# Mutating a nanobody against a germin-like protein

The target is a germin-like protein from Pentapetalae: MNGKFCKDPKLVTPNDFSFEGLHIPKNTSNPIGFTVTPVNVEQLPGLNTLGISMVRFDYAPNGLNPPHTHPRGTEIQVVLEGTLNVGFVTSFPDNRLFSKVLNKGDVFVFPIGLVHFQNNVGGTHVVAIASLSS

The starting nanobody, numbered sequentially and not by an antibody scheme: QVQLQESGGGLVQAGGSLRLSCAASGSDFSDDTMGWYRQAPGKQREFVAISLLTLKMYAGSVKGRFTISRDNAKNTVYLQMNSLEPEDTAVYYCNVGEDYVHYWGQGTQVTVSA

Co-folded model of the target and the binder:
């Protein structure tokens, strides 16, 4: 009944459109050295049917969001703290690697459906924020 | 059920080489990320090498010395470790992952003596 946001329009409040605490880091003491703080419709009901979401990423030194795909969305990411190696591989048959080392304030786009990754190659903690289409 | 079995670890002198193997069962992983992590005593587990399709990634500390490869017919991933240093001493874990799900082997000890 309440799969996604289905609230009666008359009962909608500003709180349905806000999420607090994205500045709070998650612990990266895990085998991957990487954690995600999602802000999708589960955390922010007002996003229902709007086609976007946001995530915070935390990377310990040598932390890695390993190669993966998101078949339904393009991701745009900004580095807020530290230095992050990012990239994607284009579709078969070309299979070209597009990669770059991002510093604080640098932005990168991960096109829909392509294999991509992010890796903290620096010696300090990295914080990045990304928005995804969905 | 997914199972990962590592082998090939051991004791080697600095400058030596070892080849690790990880045989996977319970599914065909040809299109999945496979790789290697390691954990030294008192340290967190860290990324070593990962392979997905044509992409290969290495930790900076091992780039140029370690080579990841796969034999999809045998559902097996390998780590060739050359020019080993005492700092490479660790338990090496095989990993298979898709999105947020990670499968781990039990690990194989690599010890590099000075």
């Amino acid at each position: 009944m309440n799969g996604k946001f289905c609230k009666d329009p008359k009962l909608v409040t500003p709180n349905d459109f806000s999420f607090e605490g994205l500045h709070i880091p998650k612990n990266t003491s895990n085998p991957i050295g990487f954690t995600v703080t999602p802000v999708n419709v589960e955390q922010l009901p007002g996003l229902n049917t709007l086609g976007i979401s946001m995530v915070r990423f935390d990377y310990a030194p040598n932390g890695l969001n390993p190669p993966h795909t998101h078949p339904r969305g393009t991701e745009i990411q900004v580095v807020l703290e530290g230095t992050l190696n990012v990239g994607f591989v284009t579709s078969f048959p070309d299979n070209r690697l597009f990669s770059k080392v991002l510093n604080k304030g640098d932005v990168f786009v991960f096109p829909i459906g392509l294999v991509h990754f992010q890796n903290n190659v620096g010696g300090t903690h990295v914080v990045a924020i990304a928005s995804l289409s969905s | 059920q997914v199972q990962l079995q590592e082998s090939g670890g051991g004791l080697v002198q600095a400058g030596g080489s070892l080849r690790l193997s990880c045989a996977a069962s319970g599914s065909d992983f040809s299109d999945d990320t496979m790789g290697w992590y390691r954990q030294a005593p008192g340290k967190q587990r860290e990324f070593v090498a990962i392979s997905l399709l044509t992409l290969k990634m290495y930790a900076g500390s091992v780039k140029g010395r370690f080579t990841i490869s796969r034999d999809n017919a045998k559902n097996t991933v390998y780590l060739q470790m050359n020019s080993l240093e005492p700092e490479d001493t660790a338990v090496y874990y095989c990993n298979v992952g898709e999105d947020y799900v990670h499968y781990w082997g039990q690990g194989t000890q690599v010890t590099v003596s000075a």

Nothing here was measured experimentally; all structures and binding effects are computational predictions.

## 1. Position 102

The first candidate has tyrosine in place of His102, a CDR3 residue resting against the target's Ile32. It is predicted to perform on par with the starting design, which remains the current lead. The tyrosine keeps Ile32 and also reaches the target's Pro66, apparently to little benefit.

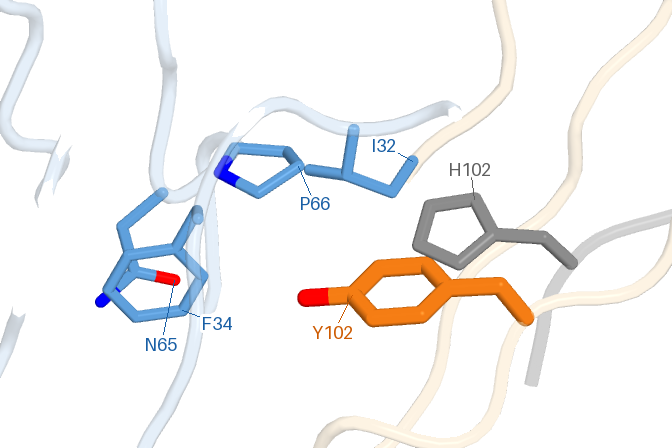
Tyrosine in place of His102 near target Ile32 and Pro66, with the old side chain gray, the new one orange and target residues blue. Here and below, any dashes link polar atoms that lie close in one sampled model; the text follows the consensus of the predictions, so the two can differ.

## 2. Positions 53, 54 and 97

CDR2 takes arginine in place of Leu53 and valine in place of Thr54, and CDR3 takes tyrosine in place of Gly97. Leu53 only grazes the target's Val115, Thr54 brushes its Val89 and Asn95, and Gly97 makes no lasting contact. Predicted affinity goes up, and this becomes the current lead.

Arg53 hydrogen-bonds to the backbone of target Gly113 and lies against Val115, while Val54 settles on Asn95. Tyr97 hydrogen-bonds to the target's Asn65 and packs against Pro66 and His68. The binder's Leu55 and Tyr100 also pick up target Val115 and Phe57, respectively, though its Trp104 loses Pro31. Putting underused positions to work probably explains the gain, but we cannot divide the credit.

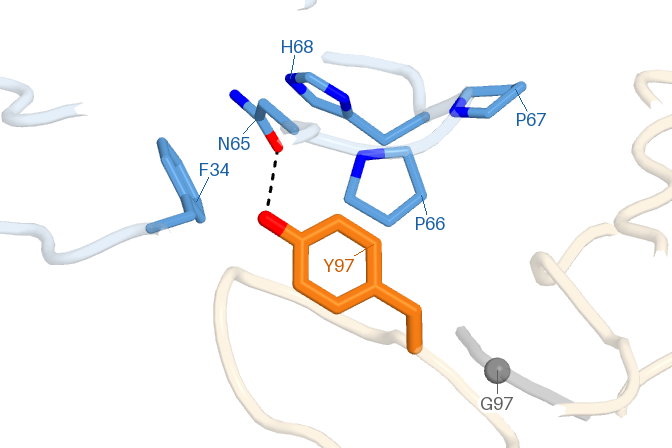
Tyrosine in place of Gly97, with target Asn65, Pro66 and His68.

## 3. Positions 33, 54 and 57

Next come histidine in place of Thr33, asparagine in place of Val54 and tyrosine in place of Met57. Thr33, in CDR1, hydrogen-bonds to the backbone of target Pro67; Val54 touches target Asn95, and Met57 covers Pro67 and Phe117. In this binder, the combination sharply reduces predicted binding. No reliable pose emerges, so crowding of Pro67 by the new rings is only a guess.

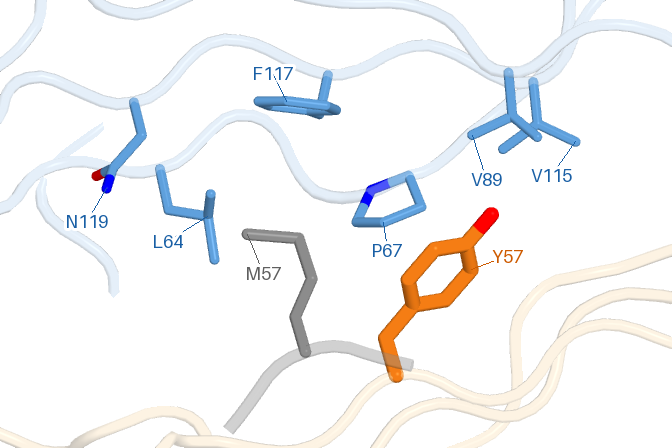
Tyrosine in place of Met57, with target Leu64, Pro67 and Phe117.

## 4. Position 53

Here we have phenylalanine in place of Arg53, the binder's link to target Gly113 and Val115. Modelled engagement of the target wanes. The complex cannot be placed with confidence, but phenylalanine has no side-chain donor for the Gly113 backbone, and a rigid ring may fit this loop less readily than a flexible chain.

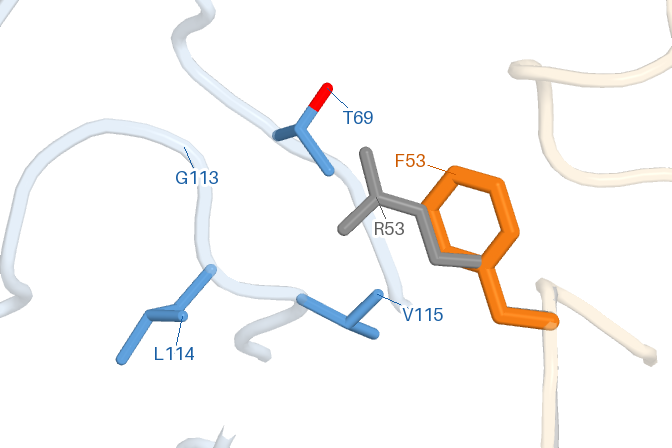
Phenylalanine in place of Arg53, laid onto the earlier design's pose near target Gly113 and Val115.

## 5. Positions 50, 53 and 97

This candidate carries leucine in place of Ile50, isoleucine in place of Arg53 and glutamate in place of Tyr97. Ile50 sits on the target's Pro66 and Pro67, Arg53 holds Gly113 and Val115, and Tyr97 meets Asn65, Pro66 and His68. The variant is expected to bind far worse, and its docking is uncertain. Losing arginine's donors while trading a ring for a charge beside Pro66 could both be costly.

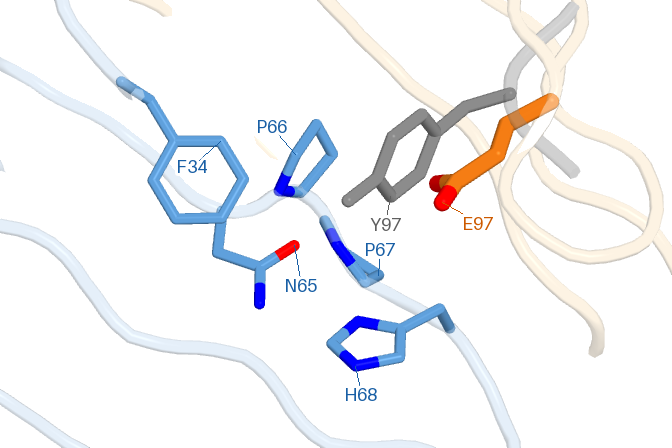
Glutamate in place of Tyr97, laid onto the earlier design's pose near target Asn65, Pro66 and His68.

## 6. Position 100

Phenylalanine in place of Tyr100 removes the hydroxyl from a CDR3 ring lying against the target's Val36 and Phe57. The predicted result is that binding deteriorates. The ring keeps both partners and adds target His70, so the contacts do not explain the loss.

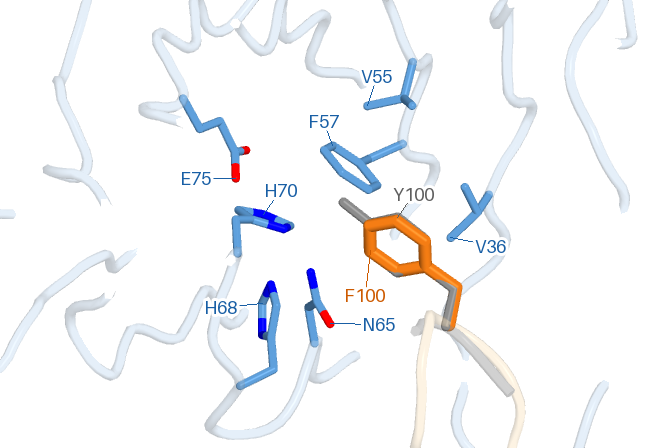
Phenylalanine in place of Tyr100, with target Val36, Phe57 and His70.

## 7. Positions 55, 57 and 100

The mutations are isoleucine in place of Leu55, tryptophan in place of Met57 and asparagine in place of Tyr100. Leu55 occupies a hydrophobic patch of target Pro67, Val89, Val115 and Phe117; Met57 shares Pro67 and Phe117, and Tyr100 touches Val36 and Phe57. The variant is predicted to perform far worse than the current lead. Without a trustworthy pose, I can only suspect that new branching and bulk, side by side, spoil the fit to that patch.

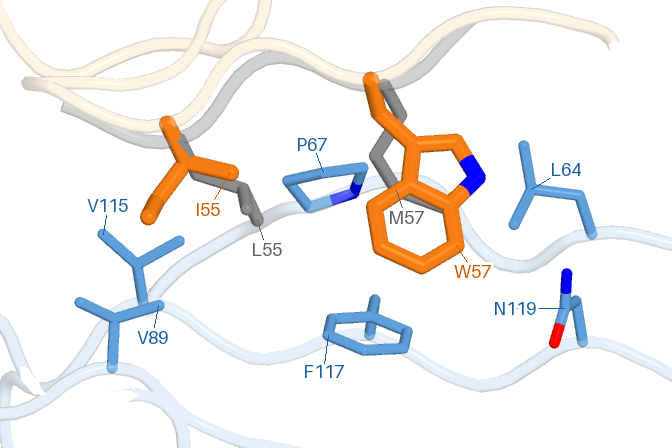
Isoleucine in place of Leu55 and tryptophan in place of Met57, laid onto the earlier design's pose near target Pro67, Val89 and Phe117.

## 8. Positions 55 and 97

Now we have alanine in place of Leu55, on that same patch, and phenylalanine in place of Tyr97, the hydrogen-bond partner of target Asn65. Predicted affinity goes down steeply, and the binding geometry is unresolved. Alanine would leave much of the patch uncovered and phenylalanine lacks the hydroxyl, so either may contribute.

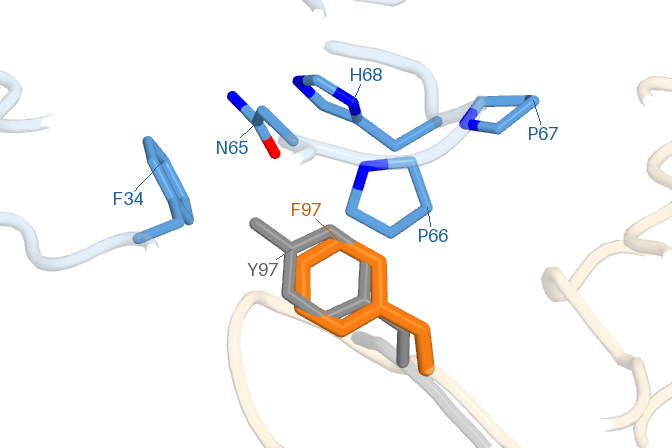
Phenylalanine in place of Tyr97, with target Asn65, Pro66 and His68.

## 9. Positions 97 and 100

CDR3 receives histidine in place of Tyr97 and valine in place of Tyr100. The former tyrosine contacts target Asn65, Pro66 and His68, the latter Val36 and Phe57. Together, the mutations hardly alter predicted binding, and the current lead stays.

His97 retains only Pro66, and Val100 has no stable partner. Arg53 also loses its hydrogen bond, and Leu55 lets go of target Val115. However, Ile50 and Met57 gain target Leu64, and Met57 reaches Asn119. That repacking may compensate, which suggests that neither tyrosine nor the Gly113 bond is indispensable.

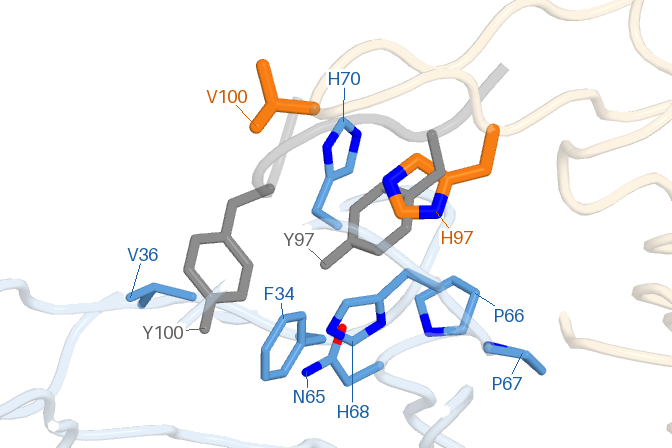
Valine in place of Tyr100 and histidine in place of Tyr97, with target Val36, Asn65, Pro66 and His68.

## 10. Position 33

Serine in place of Thr33 trims a methyl from the residue that hydrogen-bonds to the backbone of target Pro67. Modelled engagement intensifies greatly, making this the current lead.

Serine preserves the bond, while the binder's Met57 regains target Leu64 and its Trp104 regains Pro31. My reading is that space here is tight, and the smaller side chain lets the nanobody seat better.

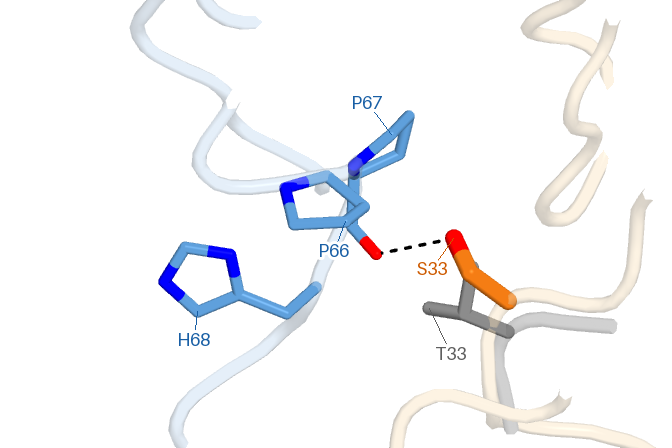
Serine in place of Thr33, with target Pro66, Pro67 and His68.

## 11. Positions 33, 52 and 53

This candidate combines methionine in place of Ser33, threonine in place of Leu52 and tyrosine in place of Arg53. Ser33 and Arg53 bond to the target backbone at Pro67 and Gly113, and Leu52 nestles among Pro67, His68 and Val115. The variant is expected to bind far worse, with no dependable pose. Methionine gives up the hydroxyl, threonine offers less nonpolar surface, and tyrosine may share phenylalanine's difficulty at 53; any could be responsible.

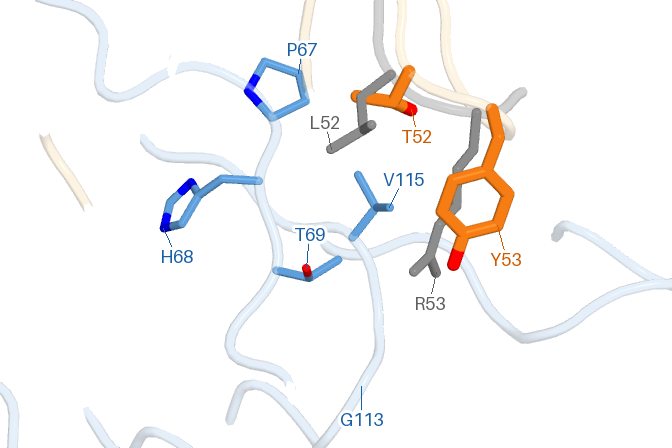
Threonine in place of Leu52 and tyrosine in place of Arg53, with target Pro67, His68, Gly113 and Val115.

## 12. Positions 52 and 102

Here serine in place of Leu52 accompanies methionine in place of His102. The leucine contacts target Pro67, His68 and Val115, and the histidine contacts Ile32. The upshot is that predicted binding deteriorates badly.

Ser52 keeps only Pro67, whereas Met102 holds Ile32 and adds Pro66. Ile50 loses target Pro66, Arg53 loses Val115, and Val54 shifts from target Asn95 to Val89 and Val115. Lost packing around position 52 seems the likelier cause, although that mutation is not tested alone.

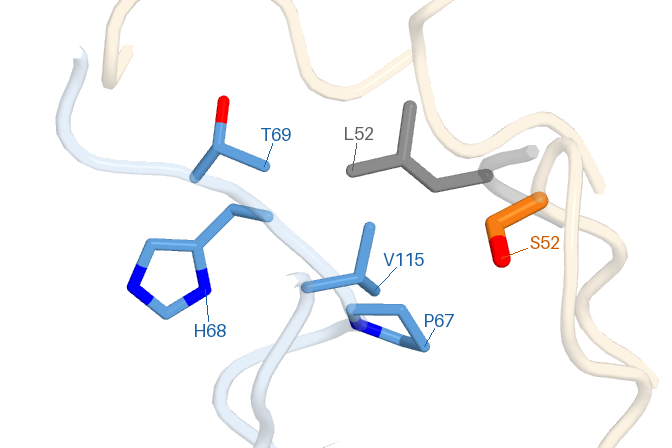
Serine in place of Leu52, with target Pro67, His68 and Val115.

## 13. Positions 55 and 95

The binder now takes phenylalanine in place of Leu55 and isoleucine in place of its own Asn95. Leu55 covers target Pro67, Val89, Val115 and Phe117, while the CDR3 asparagine has no persistent target contact. The variant is predicted to outperform the current lead and replaces it.

Phe55 keeps all of leucine's partners and extends to the target's Leu97; Ile95 just skims target Ile32. Fuller coverage of the hydrophobic patch is a plausible reason, but the two mutations share the result.

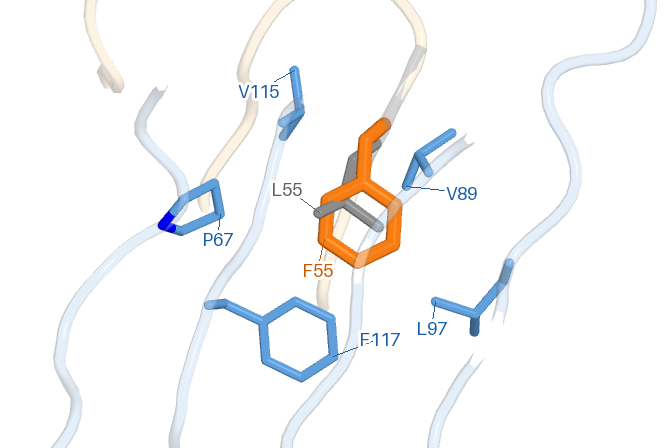
Phenylalanine in place of Leu55, with target Pro67, Val89, Leu97, Val115 and Phe117.

## 14. Position 55

Tryptophan in place of Phe55 enlarges the ring facing target Pro67, Val89, Leu97, Val115 and Phe117. Predicted affinity goes down. Tryptophan touches the same residues, but the binder's Met57 loses target Leu64. The indole probably exceeds the useful size here, disturbing a neighbour without reaching anything new.

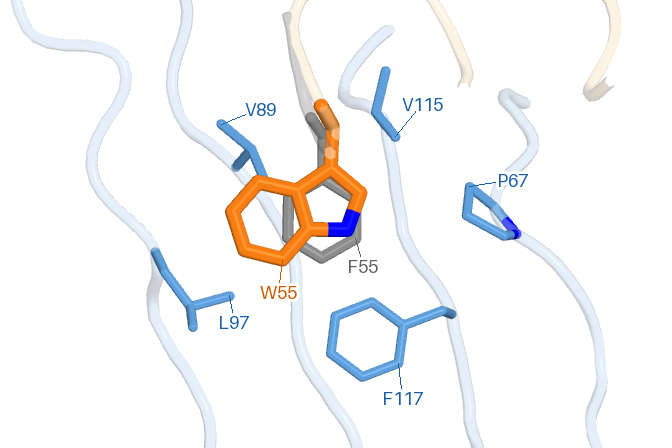
Tryptophan in place of Phe55, with target Pro67, Val89, Leu97, Val115 and Phe117.

## 15. Positions 33 and 52

This candidate has methionine in place of Ser33 and proline in place of Leu52, two residues that meet target Pro67, with Leu52 also touching His68 and Val115. In this binder, the pair greatly reduces predicted binding, and no convincing complex forms. Methionine cannot replace serine's hydroxyl, and proline may distort CDR2 as well as removing leucine's reach.

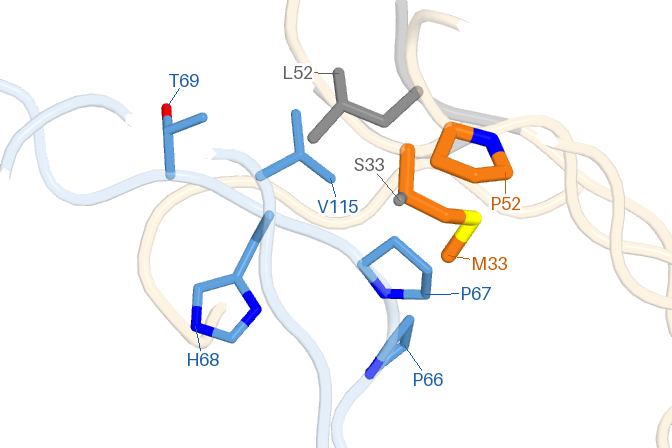
Proline in place of Leu52 and methionine in place of Ser33, with target Pro67, His68 and Val115.

## 16. Positions 50, 52 and 53

CDR2 takes phenylalanine in place of Ile50, tryptophan in place of Leu52 and isoleucine in place of Arg53. The old residues span the target from Pro66, Pro67 and His68 to Gly113 and Val115. Modelled engagement wanes sharply.

Phe50 adds target Leu64, but Trp52 trades Pro67 and His68 for Thr69, keeping Val115, and Ile53 disengages. Tyr100 gains target Phe34, while Val54 and Phe55 lose target Asn95 and Leu97, respectively. The larger rings may be pushing CDR2 out of position.

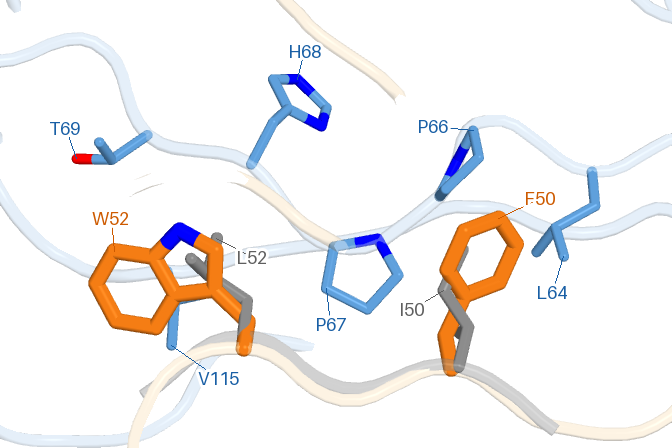
Tryptophan in place of Leu52 and phenylalanine in place of Ile50, with target Leu64, Pro67, Thr69 and Val115.

## What the target wants

Candidate 13 is the best overall, with a confidently modelled interface and far better predicted binding than the start. It carries forward Ser33, Arg53, Val54, Phe55, Ile95 and Tyr97.

Its sequence is: QVQLQESGGGLVQAGGSLRLSCAASGSDFSDDSMGWYRQAPGKQREFVAISLRVFKMYAGSVKGRFTISRDNAKNTVYLQMNSLEPEDTAVYYCIVYEDYVHYWGQGTQVTVSA

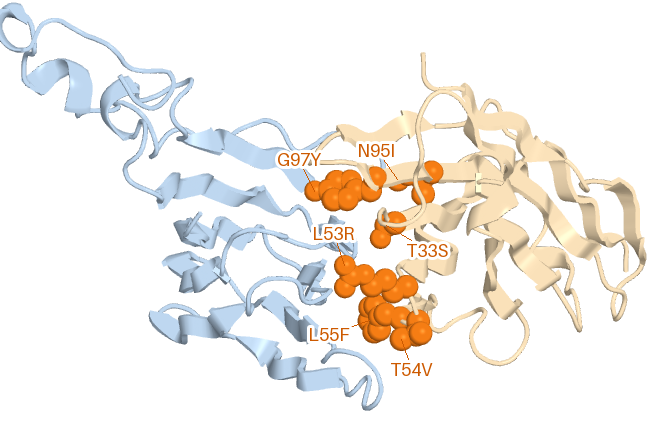
The final complex, with the target pale blue, the binder pale orange and side chains that differ from the start as orange spheres.

The predictions favor a close, mostly nonpolar fit around the target's Pro67. Binder position 33 does best with a small hydroxyl side chain that bonds to the backbone there, and serine is the clearest single gain. Ile50, Leu52 and Met57 supply medium-sized hydrophobic packing alongside it, and Phe55 covers the patch of target Val89, Leu97, Val115 and Phe117.

Around that core, the favored design has Arg53 donating to target Gly113, Val54 against target Asn95, and tyrosines at 97 and 100, though these polar and aromatic contacts seem partly replaceable. The binder's framework residues Tyr37, Arg45, Phe47 and Trp104 pack against target Pro31, Ile32 and Leu64.

The predictions argue against tryptophan at 55 and against phenylalanine at 53 or 100. Bulk at 33 or 57, shrinking 55 and replacing Leu52 also look unfavorable, although those changes appear only in combination with others.